A phenylalanine on a loop between helices is the most distinctive residue of this site on a YqgQ family protein from Savagea. The binder is an antibody Fv. All structures and binding outcomes described here come from computation, and none from measurement.

Target sequence: MYIKHELNEMYDVQQLLKQFNIFVYFGDQEADCILMQSELKDLFDSGMLEREDYIRAAAIVRQRLNLIKQEK

Starting design: VH: EVQLVESGAEVKKPGASVKVSCKASGYNSSEYPLTWVRQAPGQGLEWMGWIFAKIDKANYAQRLQGRVTMTTDTSTSTAYMELRSLRSDDTAVYYCARAPNGLSTSSTRAFAPWGQGTLVTVSS VL: DIQMTQSPSSLSASVGDRVTITCRASQSIDVVLNWYQQKPGKAPKLLISAASILLSGVPSRFSGSGSGTDFTLTISSLQPDDFATYYCQQSRDLPITFGQGTKLEIK

Backbone model:
């Protein structure tokens, strides 16, 4: 399984994904967020990520994505 | 079956442009970055850049910045790579590929098929 | 740019031999390293992702190991189908870079 940590910001989500050897890096902030959403959903759907952690991580990524879209 | 099929070989003169197509089938091509890689005869592999069709964003190798444009047509699931101001050292086989993005082992998006390659020859 | 250095550049071996190919990154790439096999006139074929994860359909005689800067690809008992050129590739940081290749030939 994975080590549970507090999920408060994007760095925490990146560290969560790193525990599964998932490194999302396209080189564009919007693309990276969208790809992170896909990876988190895949981990949850496969049963590797617990529901509470998925909900919290997905919310962090969505909030970041919303901010990126507003600053355009 | 997941497939990437590229356009046919091309012969160009220095200074011209080339546009190679890559048609995806068997998966949702908008959900994964598509990579372009080239290989000069008898040489290794060189990453040119990649494009994320879902938001039509591309990231190019700095060596090619200003000469390369990557685009997609989502209605036909086809990606395009255009290289301008061709030089003889641009002679290479040009591949499209769905490169793995880290270690995603869930779903069909974890596969990384390559196109068959498109030979572009630049000679005077 | 992260440079990927493969060793050896070429290698002659016999069927049944154990073969080891190494790849060194100029800085840590964690485990974000892939191995490809390429035969003449063909596109590269992905064998191993994340340094050690064998793709479905790849023979179990292939294995990968390493993290950080030093990685290995091992073929435990060489078969005729394994004579090819092998490339490592990092995707930890842009630009994506490949090793220069290791050509594996029949002795």
């Amino acid at each position: 399984m994975y080590i549970k940590h507090e999920l408060n910001e994007m760095y925490d989500v990146q560290q969560l994904l790193k525990q599964f050897n998932i490194f999302v890096y396209f080189g564009d902030q919007e693309a990276d967020c969208i790809l992170m959403q896909s990876e988190l959903k895949d981990l949850f759907d496969s049963g590797m990520l617990e529901r509470e952690d998925y909900i919290r991580a997905a919310a962090i990524v969505r909030q970041r994505l919303n901010l990126i879209k507003q600053e355009k | 079956e997941v497939q990437l099929v590229e356009s046919g070989a091309e012969v160009k003169k220095p200074g011209a442009s080339v546009k190679v197509s890559c048609k995806a089938s068997g998966y949702n091509s908008s959900e994964y970055p598509l990579t372009w890689v080239r290989q000069a005869p008898g040489q290794g592999l060189e990453w040119m850049g990649w494009i994320f069709a879902k938001i039509d964003k591309a990231n190019y190798a700095q060596r090619l910045q200003g000469r390369v444009t990557m685009t997609t047509d989502t209605s036909t699931s086809t990606a395009y790579m255009e290289l301008r101001s061709l030089r003889s050292d641009d002679t290479a086989v040009y591949y499209c590929a769905r490169a793995p993005n880290g270690l995603s082992t869930s779903s069909t998006r974890a596969f990384a098929p390559w196109g068959q390659g498109t030979l572009v020859t630049v000679s005077s | 740019d992260i440079q990927m250095t493969q060793s050896p550049s070429s290698l002659s071996a016999s069927v049944g031999d154990r073969v080891t190919i190494t790849c060194r990154a100029s800085q840590s790439i964690d485990v974000v390293l892939n191995w490809y096999q390429q035969k003449p006139g063909k596109a590269p074929k992905l064998l191993i992702s994340a340094a050690s994860i064998l793709l479905s359909g790849v023979p179990s005689r292939f294995s990968g190991s390493g993290s950080g800067t030093d990685f290995t690809l091992t073929i435990s008992s060489l078969q005729p189908d394994d004579f090819a050129t092998y490339y490592c590739q990092q995707s930890r940081d842009l630009p994506i870079t490949f090793g220069q290749g290791t050509k594996l030939e029949i002795k």

Numbering is sequential along each chain; antibody residues are marked VH or VL, and unmarked residues are the target's. The phenylalanine, Phe26, lies against VH Pro33, Trp50 and Phe52. Nearby, VL covers Asn21, Phe23 and Tyr25, while salt bridges join VH Arg109 to Asp42 and VL Asp30 to Lys18. The starting design serves as the current lead until a mutant surpasses it.

## Mutant 1: VH N59D

With VH N59D, predicted binding is reduced. VH Asn59, in CDR-H2, hydrogen-bonds to the backbone of Phe26 and Gly27, whereas the mutant cannot be placed reliably on the target. Aspartate lacks the amide's donor group and brings negative charge toward a loop bearing Asp28, either of which could be costly.

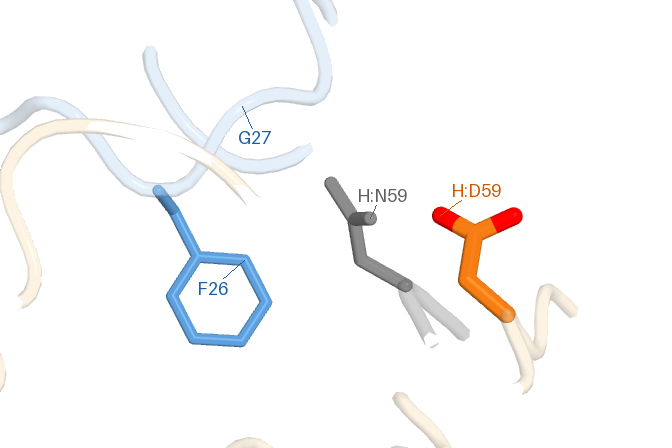
VH N59D beside Phe26 and Gly27, with the old side chain gray, the new one orange and target residues blue. Throughout, dashed lines are the polar contacts of just the one model drawn; only those that persist from model to model count as bonds in the text.

## Mutant 2: VH N101G

VH N101G leaves predicted binding essentially unchanged. The CDR-H3 asparagine only grazes Phe23, Val24, Tyr25, Leu35 and Glu39, and glycine retains a faint contact with Glu39. The original side chain apparently contributes little, and the substitution is not kept.

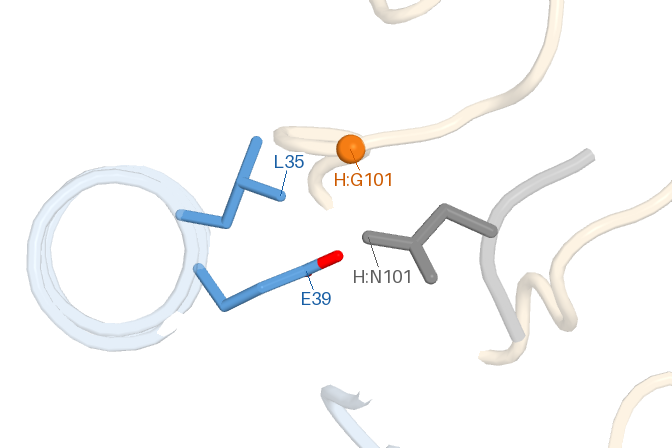
VH N101G near Leu35 and Glu39, with the old binder superimposed on the new pose.

## Mutant 3: VH I55Q

VH I55Q is expected to reduce affinity sharply. VH Ile55 rests against Glu30 and Ala31 on a target helix, and with glutamine no dependable binding geometry emerges. A flexible polar amide is probably a poor replacement for a compact hydrocarbon covering this surface.

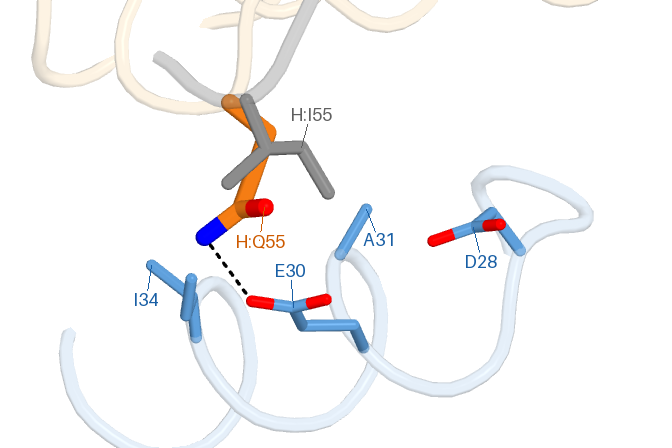
VH I55Q with Asp28, Glu30, Ala31 and Ile34.

## Mutant 4: VH I51V + VH N101D + VL D30T

For VH I51V + VH N101D + VL D30T, predicted binding is greatly reduced. VH Ile51 and Asn101 make only marginal contacts, but VL Asp30 pairs with Lys18 and lies against Phe23. The mutant's position is uncertain. Losing that salt bridge and placing an acid near Glu39 are both plausible penalties, though they cannot be separated.

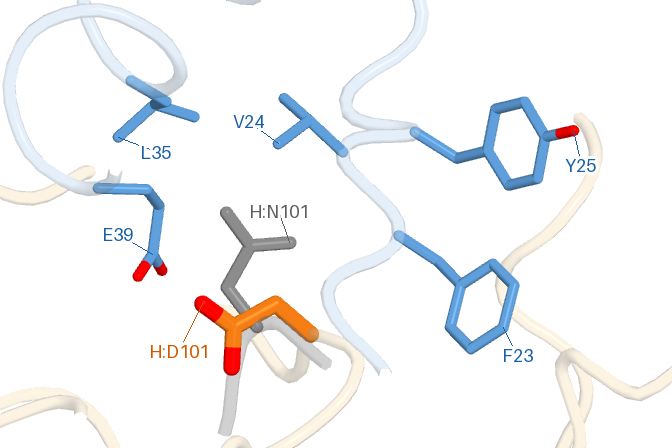
VH N101D among Phe23, Val24, Tyr25, Leu35 and Glu39.

## Mutant 5: VH P33F + G102W + S104N

A large reduction in affinity is predicted for VH P33F + G102W + S104N. In the current lead, VH Pro33 fits against Phe26 and Leu35, VH Gly102 skims Phe23, and VH Ser104 skims Glu39. No credible complex results. Two aromatic rings replacing small residues may crowd the interface.

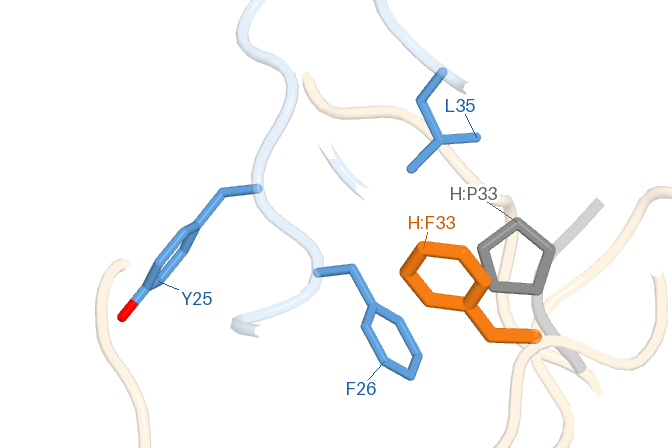
VH P33F beside Tyr25, Phe26 and Leu35.

## Mutant 6: VH P33Q

VH P33Q on its own reduces predicted binding. The proline's contacts with Phe26 and Leu35 give way to an unresolved arrangement. Its small, rigid ring probably suits this nonpolar pair better than a longer, polar chain does, and may also help shape CDR-H1.

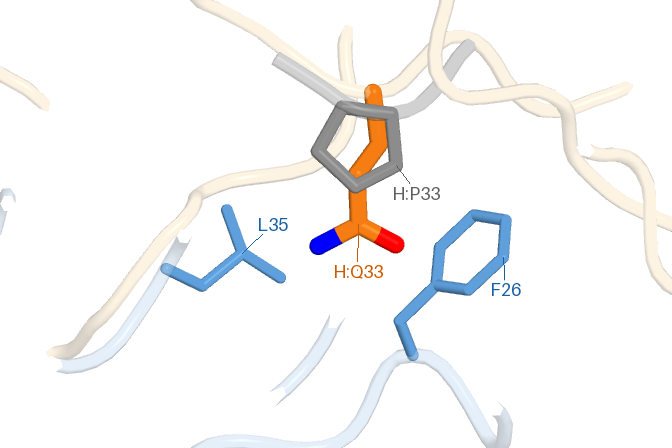
VH P33Q next to Phe26 and Leu35.

## Mutant 7: VH I51V + I55L + S107R

VH I51V + I55L + S107R is expected to reduce affinity. VH Ile51 is at the fringe of Phe26 and VH Ser107 has no stable partner, leaving VH Ile55 as the only firm contact altered. The mutant has no well-defined placement. Since leucine is equally hydrophobic, shape may matter at VH position 55, although the other substitutions could be responsible.

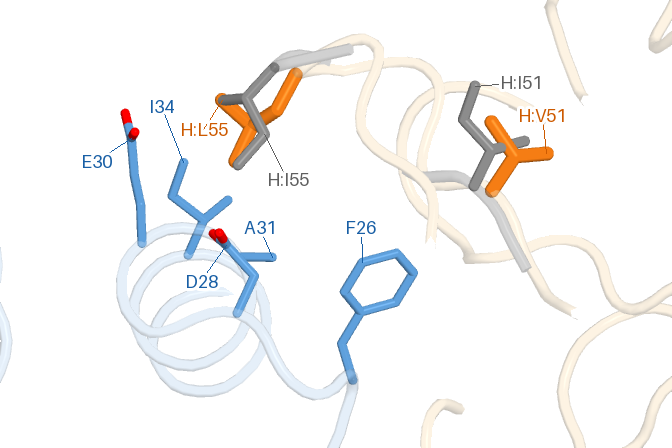
VH I55L and I51V with Phe26, Asp28, Glu30, Ala31 and Ile34.

## Mutant 8: VH K57L + VH A58P + VL L94F

Predicted binding is strongly reduced by VH K57L + VH A58P + VL L94F. Beforehand, VH Lys57 lies against Asp28, VH Ala58 brushes Phe26, and VL Leu94 meets Tyr25; afterward, no contacts can be assigned with confidence. Proline might distort CDR-H2, or phenylalanine might be too bulky beside Tyr25.

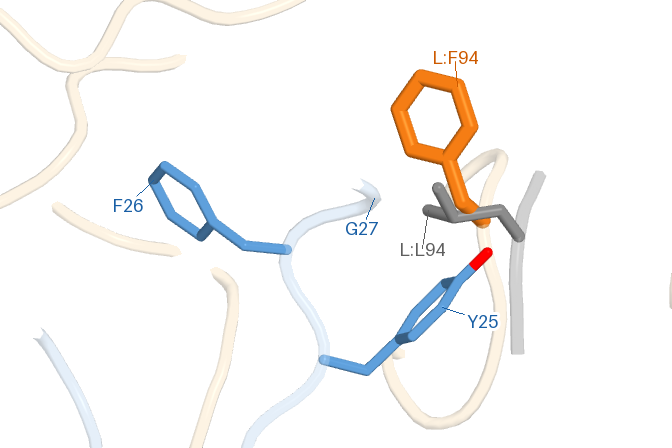
VL L94F beside Tyr25, Phe26 and Gly27.

## Mutant 9: VL V31I

Predicted binding is about the same with VL V31I. Valine in CDR-L1 contacts Asn21, while the slightly longer isoleucine contacts Phe23. One modest contact seems to be traded for another, and the current lead retains valine.

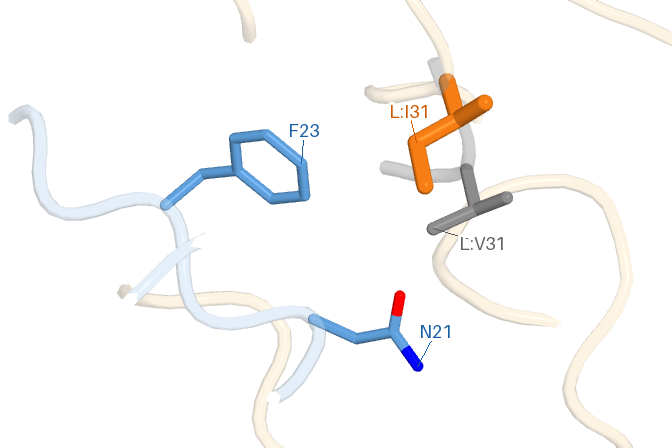
VL V31I with Asn21 and Phe23.

## Mutant 10: VH S106T

VH S106T has no appreciable effect on predicted binding. Serine scarcely reaches Asp42, whereas threonine hydrogen-bonds to the Phe20 backbone and leans against Asn21. These contacts do not explain the absence of a gain, and the substitution is set aside.

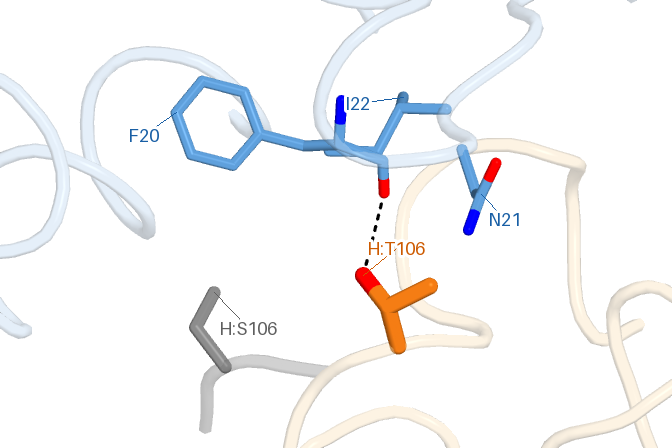
VH S106T near Phe20, Asn21 and Ile22, with the old binder overlaid on the new pose.

## Mutant 11: VH G102I + VH S107K + VL V32I

VH G102I + VH S107K + VL V32I is expected to reduce affinity substantially. VH Gly102 and VL Val32 both border Phe23, the valine more firmly, while VH Ser107 makes no lasting contact. The modelled complex becomes unreliable. Enlarging both neighbors may leave Phe23 too little room, and replacing glycine could also strain CDR-H3.

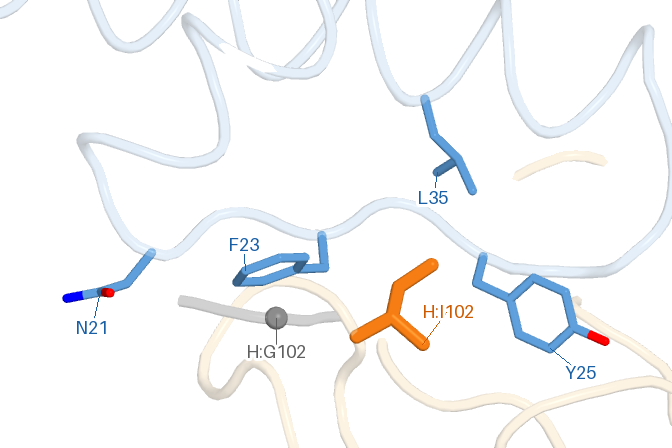
VH G102I among Asn21, Phe23, Tyr25 and Leu35.

## Mutant 12: VH P33L + F52W + R109N

With VH P33L + F52W + R109N, predicted binding is reduced. VH Phe52 normally spans Phe26, Ala31, Ile34 and Leu35, sharing that hydrophobic patch with VH Pro33, and VH Arg109 pairs with Asp42. The mutant settles into no convincing orientation. Larger side chains may overfill the patch, and asparagine cannot form a salt bridge, but the individual costs are unknown.

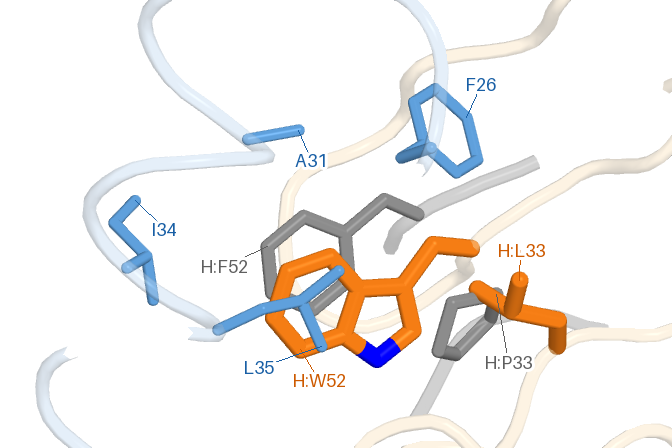
VH F52W and P33L with Phe26, Ala31, Ile34 and Leu35.

## Mutant 13: VH W50M + S106H + S107N

VH W50M + S106H + S107N leaves predicted binding roughly unchanged and is not retained. VH Met50 still covers Phe26 but loses the tryptophan's hydrogen bond to its backbone. VH His106 reaches Leu43, and VH Asn107 takes over the slight contact with Asp42. Either the hydrogen bond is dispensable or the new contacts offset its loss.

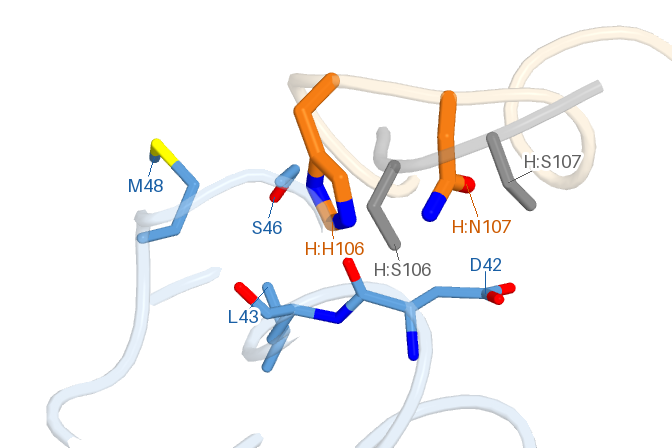
VH S106H and S107N near Asp42, Leu43, Ser46 and Met48, with the old binder superimposed on the new pose.

## Mutant 14: VH I51L + VH S107R + VL D30S

A reduction in affinity is expected from VH I51L + VH S107R + VL D30S. VH Leu51 remains peripheral to Phe26, and VH Arg107 just reaches Met48. VL Ser30 hydrogen-bonds to Asn21, giving up the Lys18 salt bridge and the Phe23 contact. Elsewhere, VH Asn101 gains a hydrogen bond to Ser38 involving backbone, and VL Arg92 meets Phe23. The lost charge pair may outweigh these gains, consistent with mutant 4, though neither mutant isolates it.

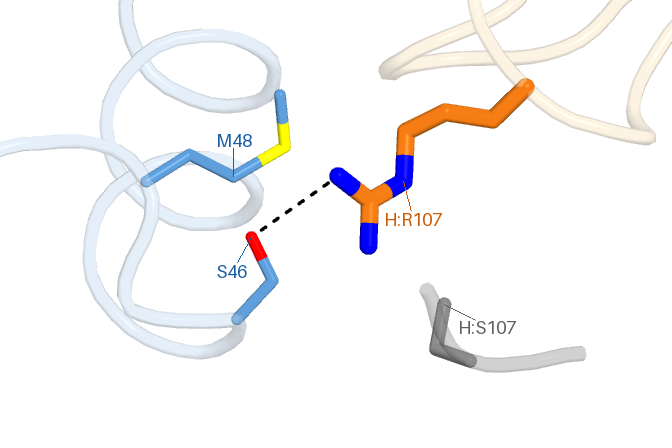
VH S107R near Ser46 and Met48, with the old binder overlaid on the new pose.

## Mutant 15: VH K57V + N101H + S104I

With VH K57V + N101H + S104I, predicted binding is improved. VH Val57 keeps the Asp28 contact, adds one with Phe26, and removes a positive charge that lay close to Lys72. VH His101 rests against Glu39 and hydrogen-bonds to it, where asparagine made only glancing contact. VH Ile104 has no consistent partner. Fuller coverage of Phe26, relief of repulsion and the new hydrogen bond could each contribute. This mutant becomes the current lead.

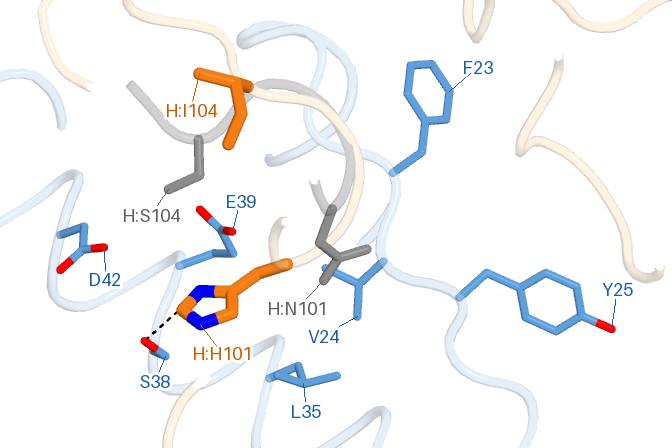
VH N101H and S104I with Phe23, Val24, Tyr25, Leu35, Ser38, Glu39 and Asp42.

## Mutant 16: VH N59K

VH N59K is expected to enhance affinity and is carried forward. In the current lead, VH Asn59 hydrogen-bonds to the Gly27 backbone. Lysine preserves this bond and lays its long chain against Phe26 and Gly27, although VL Asp30 loses contact with Phe23. Together with the aspartate of mutant 1, this suggests that the loop prefers a hydrogen-bond donor, with added packing and perhaps positive charge as further advantages.

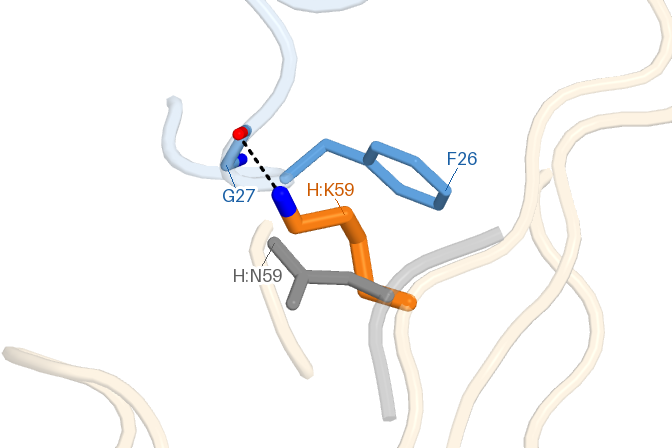
VH N59K beside Phe26 and Gly27.

## What the target asks of a binder

The best design is mutant 16, carrying VH K57V + N59K + N101H + S104I. Its predicted binding is greatly improved over the start, and its interface is modelled with moderate confidence.

Final design: VH: EVQLVESGAEVKKPGASVKVSCKASGYNSSEYPLTWVRQAPGQGLEWMGWIFAKIDVAKYAQRLQGRVTMTTDTSTSTAYMELRSLRSDDTAVYYCARAPHGLITSSTRAFAPWGQGTLVTVSS VL: DIQMTQSPSSLSASVGDRVTITCRASQSIDVVLNWYQQKPGKAPKLLISAASILLSGVPSRFSGSGSGTDFTLTISSLQPDDFATYYCQQSRDLPITFGQGTKLEIK

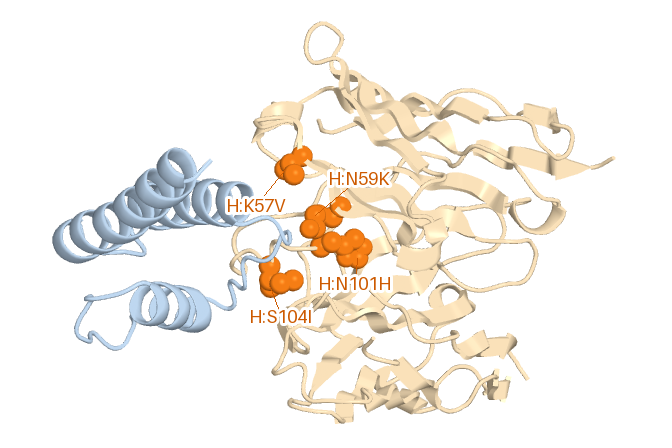
The whole final complex, with the target pale blue, the binder pale orange and side chains that differ from the start as orange spheres.

The predictions favor a close enclosure of Phe26 and the adjoining helix: compact proline at VH 33, aromatic residues at VH 50 and 52, branched hydrocarbons at VH 55 and 57, and a long donor, lysine, at VH 59. Methionine appears tolerable at VH 50, at least in combination.

In the final model, VH Ile104 joins VL Val31 and Val32 against Phe23, VL Leu94 covers Tyr25, and VL Ala50 and Ile53 meet Asn21, all nonpolar side chains. Complementary charges flank them, with VH Arg109 pairing with Glu39 and Asp42, and VL Asp30 with Lys18. VH His101 is no longer among the main contacts, so its role is uncertain.

The predictions argue against glutamine at VH 33 or 55 and aspartate at VH 59. More tentatively, because the evidence comes from combined substitutions, they also discourage bulkier residues at VH 33, 52 or 102 and the removal of either salt-bridging side chain.